Design notes on a minibinder for a Rhodomicrobium neutral zinc metallopeptidase

The target is a neutral zinc metallopeptidase from Rhodomicrobium, possibly a single domain of it: MHMPSGEPRTHEDFEVAARAIWRDLPEQFRAVLGDVTVEVADFADAETLQDLSIRDPYELLGLYHGVGLPSKSVSDPMCLPDRIFLYRIPILNYARENREPVRGVIHHVLIHEIGHHFGFSDADMDEIESGG
The starting binder, which serves as the first template, has this sequence: GDEEIKRLLRLAARLFFRFVDELNGDDDDGASRKYKLKYDERELREVMTKVLGLMEKFLEKNGYPPEFIRKVITKAYELLQLLIDLLLQ

The two are predicted to dock like this:
């Protein structure tokens, strides 16, 4: 009987890995993100690829999809959970081509998408970046 | 008190990821995204130093007391160390 691989392969493997990575995030960081769900798909759908002007579906490994930038407004009418998509086949392909552990690629894709979304500018950031 | 510190720590983390994103050379003007999966610890520490300096100047400009600024910067340093560790995994 082949022992289970340490490498994620299936949708379920990716979901388990994502949950473990999420659990291990620093609390201060998780608190800012609020409710986020992680979803796994084999590829981004055609609409998503078109919206991002991506021609090769293998180039999109994940996507943070949220209502918008973090807001100080308490009257935000849509409080739907943010969603992070992991694209399984592109991730597996990237890991193979770059000889990287699949779990490591999942980790970095998650952090990359969160960081990209988290780094959107607002008034305070604009002031700080300009050197005041 | 604690809520203002939390807000300022979130701001430090947001700045940090903004500058980390710039290290990636992430240019979404085309059909591809660049995924930088391995970071240089030196570069990340340089980003941390830049963020902490900018935060200190921001807090001084906005009239926060020096003791409060020192507290925020100390806590921001601790948080950014954790984020660097996360990125280096």
């Amino acid at each position: 009987m082949h022992m289970p691989s340490g490498e994620p392969r299936t949708h379920e493997d990716f979901e388990v890995a994502a949950r473990a990575i999420w659990r291990d995030l620093p609390e201060q960081f998780r608190a800012v993100l609020g409710d986020v769900t992680v979803e796994v798909a084999d590829f981004a759908d055609a609409e998503t690829l078109q919206d991002l002007s991506i021609r090769d579906p293998y180039e999109l490994l994940g996507l943070y999809h949220g209502v918008g930038l973090p807001s100080k407004s308490v009257s935000d009418p849509m409080c739907l959970p943010d969603r992070i998509f992991l694209y399984r086949i592109p991730i597996l392909n990237y890991a193979r081509e770059n000889r990287e552990p699949v779990r490591g690629v999942i980790h970095h894709v998650l952090i990359h998408e969160i960081g990209h979304h988290f780094g959107f500018s607002d008034a305070d950031m604009d002031e700080i970046e300009s050197g005041g | 008190g604690d809520e203002e510190i939390k807000r300022l720590l979130r701001l430090a983390a947001r700045l940090f990821f903004r500058f980390v994103d710039e290290l990636n050379g992430d240019d979404d003007d085309g059909a591809s995204r660049k995924y930088k999966l391995k970071y240089d610890e030196r570069e990340l520490r340089e980003v941390m130093t830049k963020v902490l300096g900018l935060m200190e100047k921001f807090l001084e400009k906005n009239g926060y007391p020096p003791e409060f600024i020192r507290k925020v910067i100390t806590k921001a340093y601790e948080l950014l160390q954790l984020l660097i560790d996360l990125l280096l995994q």
Structures and outcomes alike are computed: a structure prediction model's interface score, not a laboratory assay, decides how each variant is judged.

The first variant carries the mutations R14F and L86M. In the template, R14 on the binder's helix 1 forms a salt bridge with target D122, hydrogen-bonds to the backbone of F118 and F120, and rests against F118 and M125. L86, on helix 3, sits against L25 and P26, while its backbone hydrogen-bonds to H107. With R14F and L86M applied, binding to the target is presumably reduced, so the template stays. The model does not place either new side chain reliably. Phenylalanine cannot replace arginine's charge or hydrogen bonds, which may contribute, but the pair leaves the two effects unseparated.

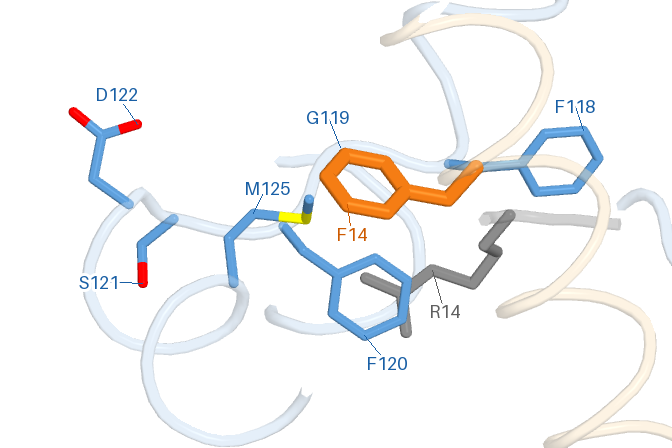
Close-up of R14F near target residues F118, D122 and M125, with the old side chain in gray, the new one in orange and the target's residues in blue. Dashes in these pictures mark polar contacts in a single prediction; a bond that most other predictions lack is treated as absent in the text.

The next variant combines R10A and K38A. R10 lies on helix 1 against target V32; K38, in a loop, has only marginal contact with E100. The entry for R10A with K38A lists its predicted effect on binding as null, and the template is kept. A10 still touches V32, while A38 has no lasting contact with the target. Alanine's small nonpolar side chain probably suffices beside the valine, and K38 had little contact to lose.

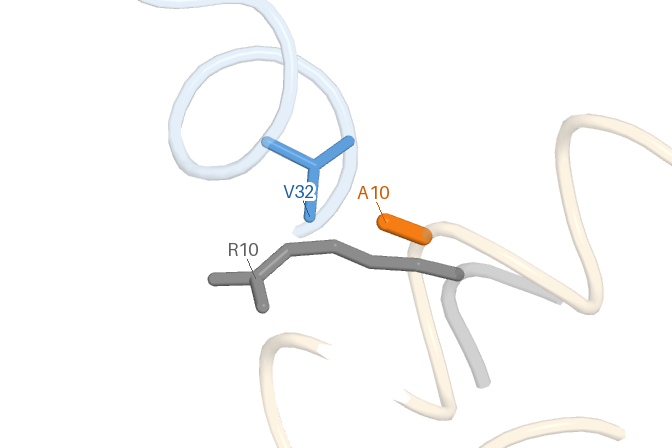
Close-up of R10A beside target residue V32.

Here the mutations are F17E and L83V. F17, on helix 1, nestles among target F29, G115 and F118, and L83, on helix 3, also meets F29. The binder with F17E and L83V is predicted to be a far weaker hit than the template, which therefore remains. Neither replacement has a dependable modelled position. A negative charge at position 17 is probably a poor match for two phenylalanines, although L83V could also contribute to the loss.

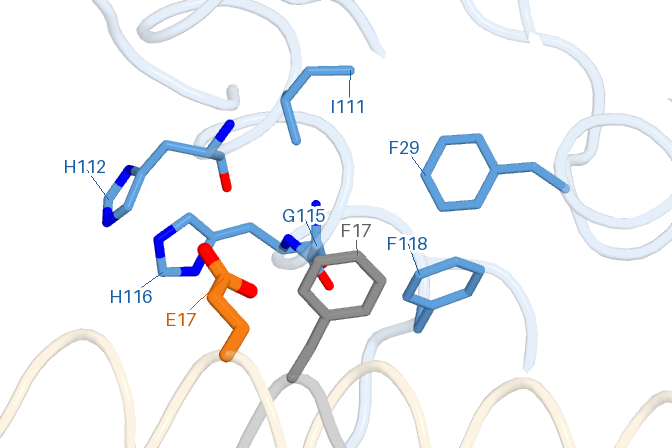
Close-up of F17E with target residues F29, G115 and F118 among those drawn.

Position 17 changes again in the variant with F17N and L86I. The template's F17 contacts F29, G115 and F118; its L86 contacts L25 and P26 and has the backbone hydrogen bond to H107. Judged against the template, this variant's predicted hold on the target is looser, so neither mutation is retained. N17 keeps only G115, whereas I86 reaches P26, H107 and I111. The binder also shifts, gaining contacts around D29, G30 and S32 but losing the R14 hydrogen bond to the F120 backbone. Asparagine is smaller and more polar than phenylalanine, a likely handicap beside F29 and F118, but the shift and the second mutation blur the cause.

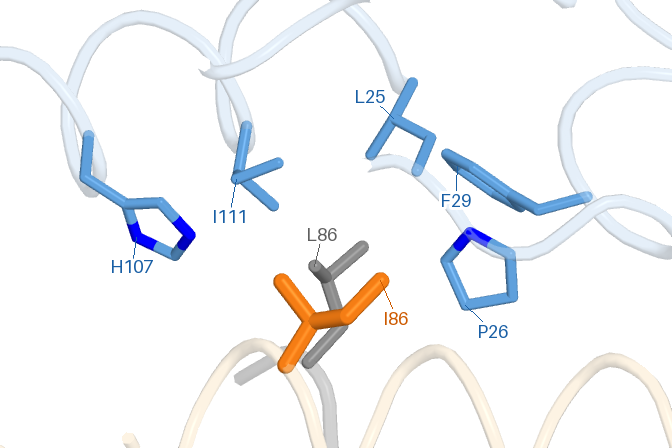
Close-up of L86I with target residues L25, P26, H107 and I111 among those drawn.

N24T and A31P come next. N24, at the end of helix 1, grazes target H112, and A31, at the start of the binder's strand, grazes I54. By the model's reckoning, N24T with A31P appears to be neutral for binding, and the template goes forward unchanged. T24 has no lasting contact, while P31 now rests against L52. L11 gains M125, but D21 loses its hydrogen bond to H116 and R18 loses G119. These gains and losses may roughly offset one another.

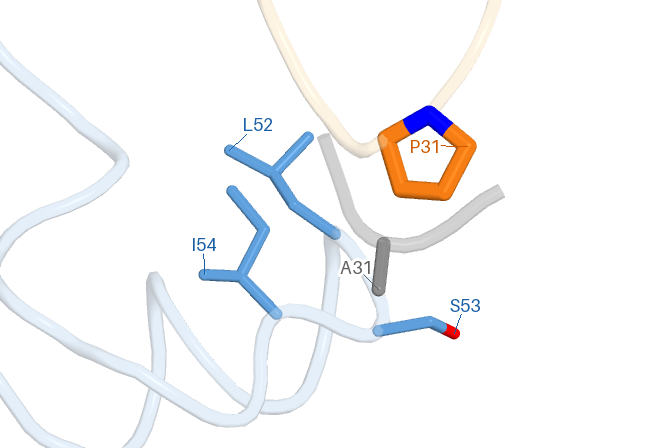
Close-up of A31P near target residues L52, S53 and I54, with the old binder laid onto the new pose.

This variant has D26E and L79R. D26, in the loop after helix 1, has slight contact with target H112. L79, on helix 3, lies against Q28. With D26E and L79R introduced, the predicted affinity of the binder for the target falls sharply, and the template is retained. The model gives no trustworthy position for E26 or R79. D26E preserves the negative charge, whereas L79R swaps a greasy side chain for a longer, charged one; the latter looks the likelier problem, but no variant tests it alone.

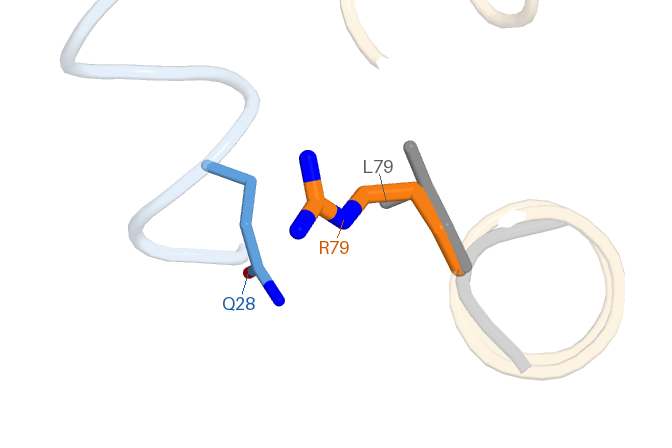
Close-up of L79R near target residue Q28, with the variant laid onto the earlier design's pose.

L15Y and L86N are tried together. L15, on helix 1, sits against target I128, and L86 again contacts L25 and P26 and hydrogen-bonds through its backbone to H107. With L15Y and L86N applied, binding to the target is presumably reduced; the template does not change. Both new side chains lack a reliable placement. Asparagine's polar amide probably suits the nonpolar surroundings of L25 and P26 less well than leucine does, but the larger tyrosine at position 15 may matter too.

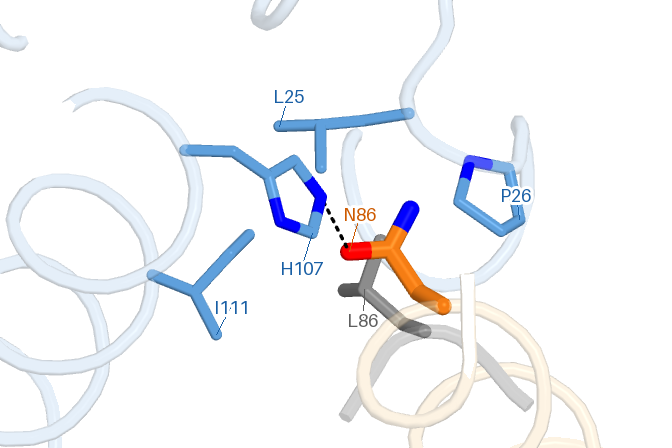
Close-up of L86N with target residues L25, P26, H107 and I111.

The mutations F17Y and D21W both fall on helix 1. F17 contacts target F29, G115 and F118, and D21 hydrogen-bonds to H116. The entry for F17Y with D21W lists its predicted effect on binding as favorable, and both mutations enter the template. Y17 hydrogen-bonds to the backbone of I111 and lies against I111, G115 and F118. W21 hydrogen-bonds to H112 and covers H112, G115 and H116; the two histidines belong to the HExxH motif that typically holds zinc in such enzymes. R14 loses its salt bridge with D122 and its backbone hydrogen bonds. The added aromatic surface and tyrosine's hydroxyl plausibly outweigh that loss, though the pair does not show which mutation helps more.

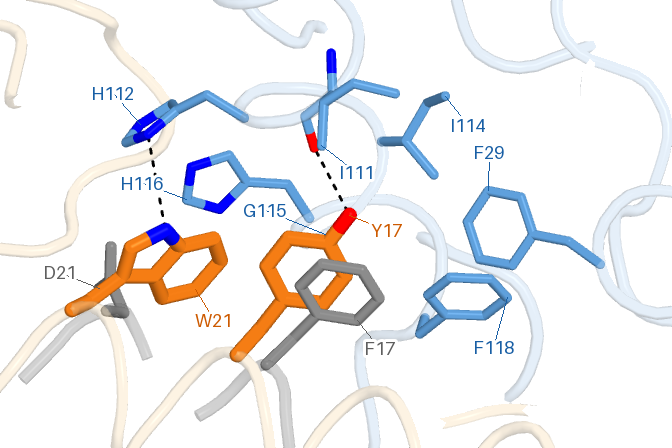
Close-up of F17Y and D21W with target residues I111, H112, G115, H116 and F118 among those drawn.

On this updated template, the mutations are S32T and L82I. S32, in the binder's strand, has no stable target contact, and L82, on helix 3, rests against P26 and Q28. The binder with S32T and L82I is predicted to be a stronger hit than the template, and both mutations are carried forward. T32 pairs backbone to backbone with L61 and G62, hydrogen-bonds to H112 and E113, and touches G62 and V109. I82 keeps both of L82's contacts. Threonine offers a hydroxyl and an extra methyl, which may suit this mixed surface, but a contribution from L82I cannot be excluded. W21 gives up its contacts with H112.

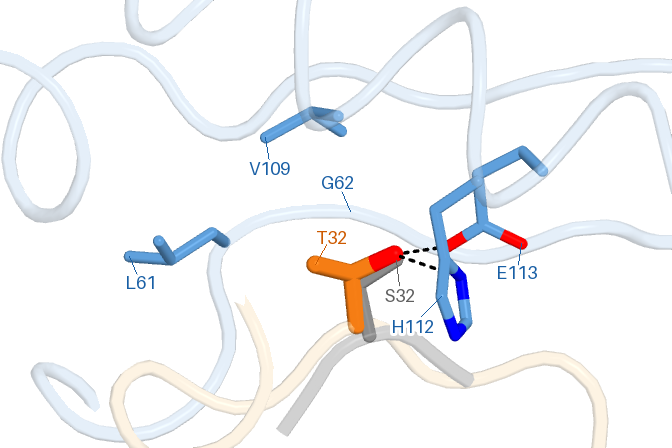
Close-up of S32T with target residues L61, G62, V109, H112 and E113.

L11A and L83I follow. L11, on helix 1, sits against target I128; L83, on helix 3, sits against F29. Judged against the template, this variant's predicted hold on the target is neither firmer nor looser, so the template stays put. A11 has only a fringe contact with I128, but M55 now reaches that isoleucine, and I83 keeps F29. W21 also regains H112. The neighboring methionine may compensate for the shortened side chain, while isoleucine preserves leucine's greasy character.

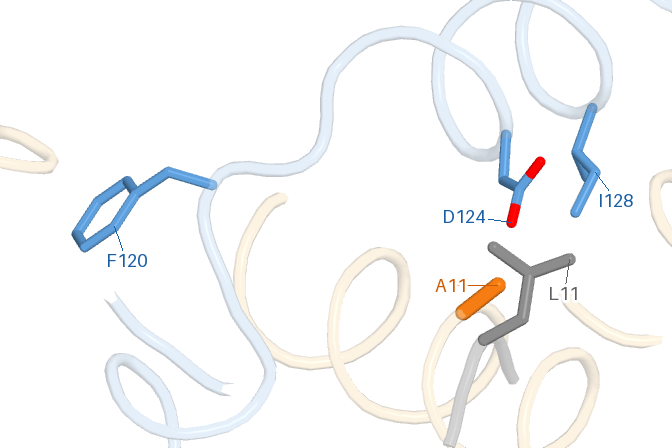
Close-up of L11A near target residues F120, D124 and I128.

The next pair is R14Y and K61R. R14 now lies against target F118 and F120, and K61, on helix 2, makes light contact with E127, S130 and G131. In the model's judgment, R14Y with K61R appears to compromise binding, and the template is kept. Y14 actually touches more residues, F118, G119, F120 and M125, while R61 settles against G131. W21 regains H112, but F58 loses E127. The contacts do not explain the result well. K61R conserves charge and R14Y removes it, so position 14 is the more natural suspect.

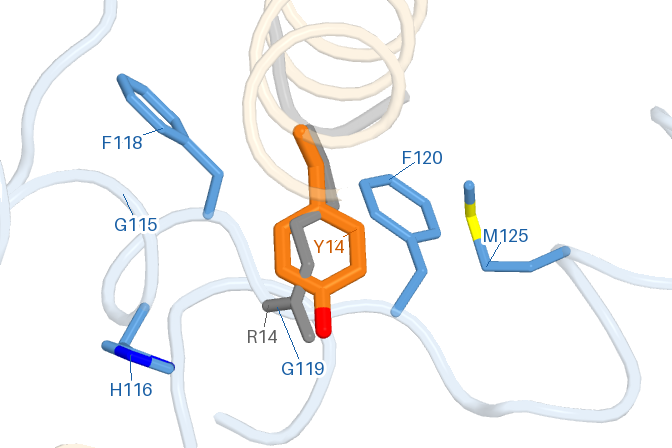
Close-up of R14Y with target residues F118, G119, F120 and M125 among those drawn.

L83Y and L86A both alter helix 3. L83 contacts target F29, and L86 now reaches L25, P26, F29, H107 and I111, with its backbone hydrogen bond to H107 intact. With L83Y and L86A introduced, the predicted affinity of the binder for the target falls sharply; neither mutation is kept. Y83 still meets F29, but A86 retains only I111. Alanine is probably too small to fill the space leucine occupied, although the bulkier tyrosine may also disturb the fit.

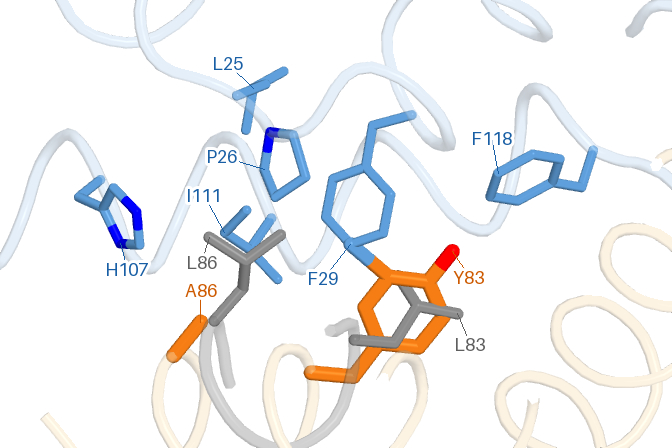
Close-up of L86A and L83Y with target residues L25, P26, F29, H107 and I111 among those drawn.

This variant carries N62S and I82N. N62, on helix 2, hydrogen-bonds to target E127, and I82, on helix 3, contacts P26 and Q28. With N62S and I82N applied, binding to the target is presumably reduced, leaving the template as it was. S62 finds no stable partner, and N82 keeps P26 but not Q28. The loss of the E127 hydrogen bond and the polar group beside P26 are both plausible causes, which this pair cannot separate.

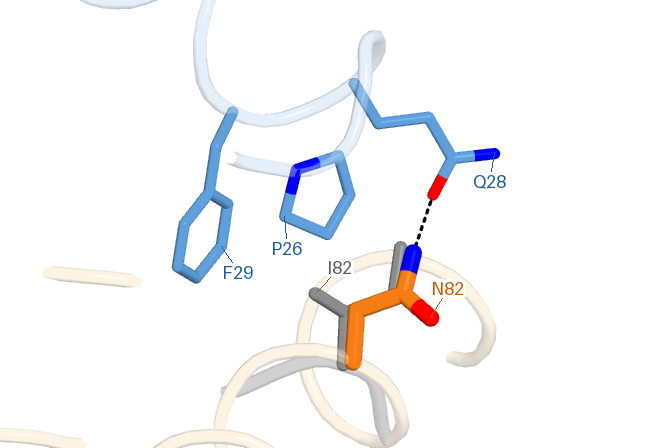
Close-up of I82N with target residues P26, Q28 and F29.

L11A returns, now paired with Y17F. L11 sits against target I128, and Y17 hydrogen-bonds to the I111 backbone while touching G115 and F118. The entry for L11A with Y17F lists its predicted effect on binding as unfavorable, so Y17 and L11 stay. A11 moves to D124. F17 contacts F29, G115 and F118 but has no hydroxyl to bond with I111. Because L11A is tolerated beside L83I, the missing hydroxyl is a reasonable suspect, though contacts of K6 and R10 near V32 also disappear.

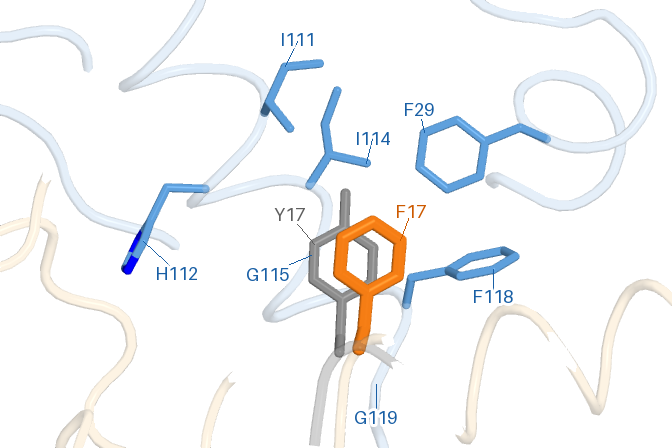
Close-up of Y17F with target residues F29, I111, G115 and F118 among those drawn.

L83F and L86G are the next mutations. L83 rests against target F29, while L86 spans L25, P26, F29, H107 and I111 and hydrogen-bonds to H107 through its backbone. The binder with L83F and L86G is predicted to be a weaker hit than the template, which is retained. F83 spreads across F29, I111, I114 and F118, but G86 has only faint contact with H107, H108 and I111. Glycine has no side chain to cover the greasy surface, and the larger phenylalanine apparently does not make up for it.

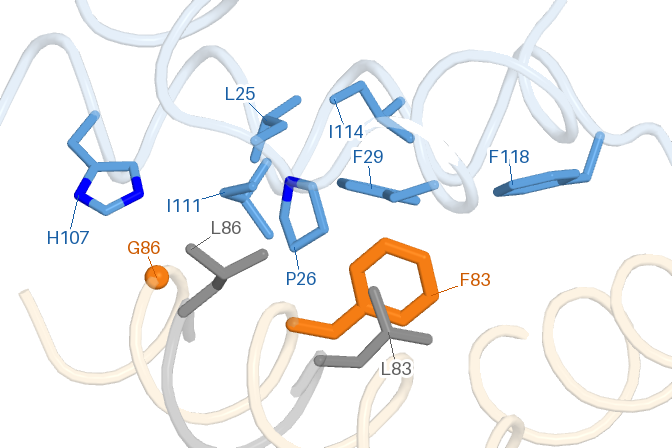
Close-up of L86G and L83F with target residues P26, F29, H107, I111 and F118 among those drawn.

F58Y and L87M are tested together. F58, on helix 2, contacts target E127 and I128; L87, on helix 3, contacts I111. Judged against the template, this variant's predicted hold on the target is firmer, and both mutations are carried forward. Y58 keeps E127 and I128, M87 retains only a light touch on H108 and I111, and W21 regains its hydrogen bond to H112. Tyrosine may suit this setting because it combines an aromatic ring with a polar group, but the contacts explain the gain only partly.

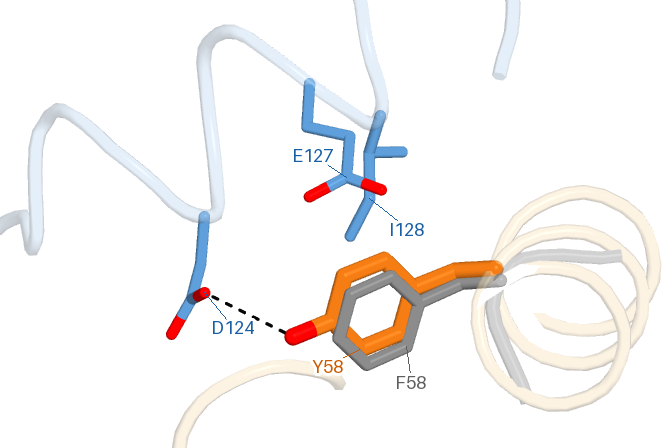
Close-up of F58Y with target residues D124, E127 and I128.

The mutations here are R14H and D29S. R14 lies against target F118, G119, F120 and M125, and D29, in the loop before the strand, lies against L52. In the model's judgment, R14H with D29S appears to compromise binding, and the template holds. H14 keeps all four contacts and adds a hydrogen bond to the F118 backbone, whereas S29 only brushes L52 and L63. The smaller serine's weaker contact may contribute, but H14's contacts do not account for a loss.

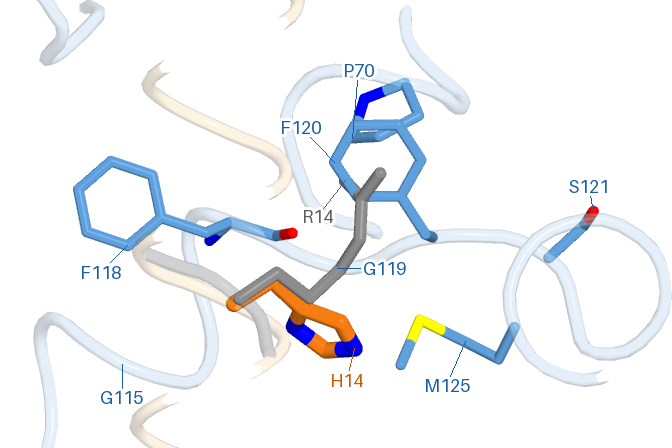
Close-up of R14H with target residues F118, G119, F120 and M125 among those drawn.

The overall best design carries F17Y, D21W, S32T, L82I, F58Y and L87M, and is predicted to bind far better than the starting binder: GDEEIKRLLRLAARLFYRFVWELNGDDDDGATRKYKLKYDERELREVMTKVLGLMEKYLEKNGYPPEFIRKVITKAYELLQILIDLMLQ

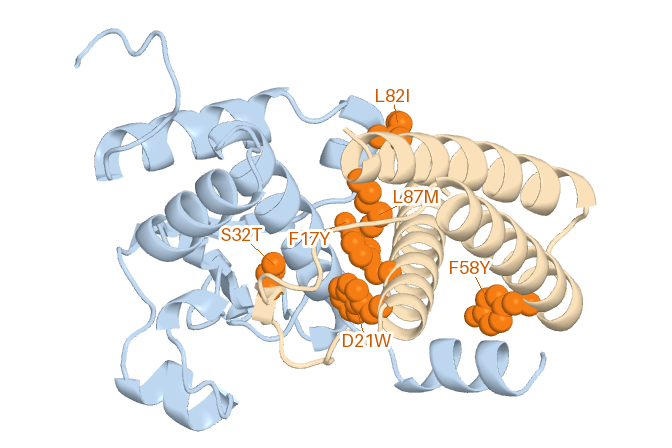
The whole final complex, with the target in pale blue, the binder in pale orange and the side chains that differ from the start as orange spheres.

The predictions favor a binder whose helix 1 presents an aromatic residue with a hydroxyl at position 17, close to target I111, G115 and F118. Glutamate and asparagine there appear only in losing pairs, and a return to phenylalanine also coincides with a loss. Tryptophan at 21 and threonine at 32 look useful around H112, though each arrives with a partner. Arginine at 14 is best left alone: phenylalanine, tyrosine and histidine all occur in weaker variants, even when contacts persist.

On helix 3, leucine at 86 appears to suit the greasy patch formed by L25, P26, F29 and I111. Methionine, isoleucine, asparagine, alanine and glycine all accompany losses, although none is tested alone. Position 82 seems to want a nonpolar side chain near P26, position 79 is a doubtful place for arginine, and tyrosine at 58 is a promising partner for E127 and I128. Positions 10 and 11 look more forgiving, since alanine is tolerated at each in at least one pairing. Isoleucine is tolerated at 83, but the larger aromatics there remain unresolved because position 86 changes with them. Overall, the predictions favor keeping the greasy contacts filled, adding polar groups where they can find partners, and avoiding charged or undersized side chains in the nonpolar patches.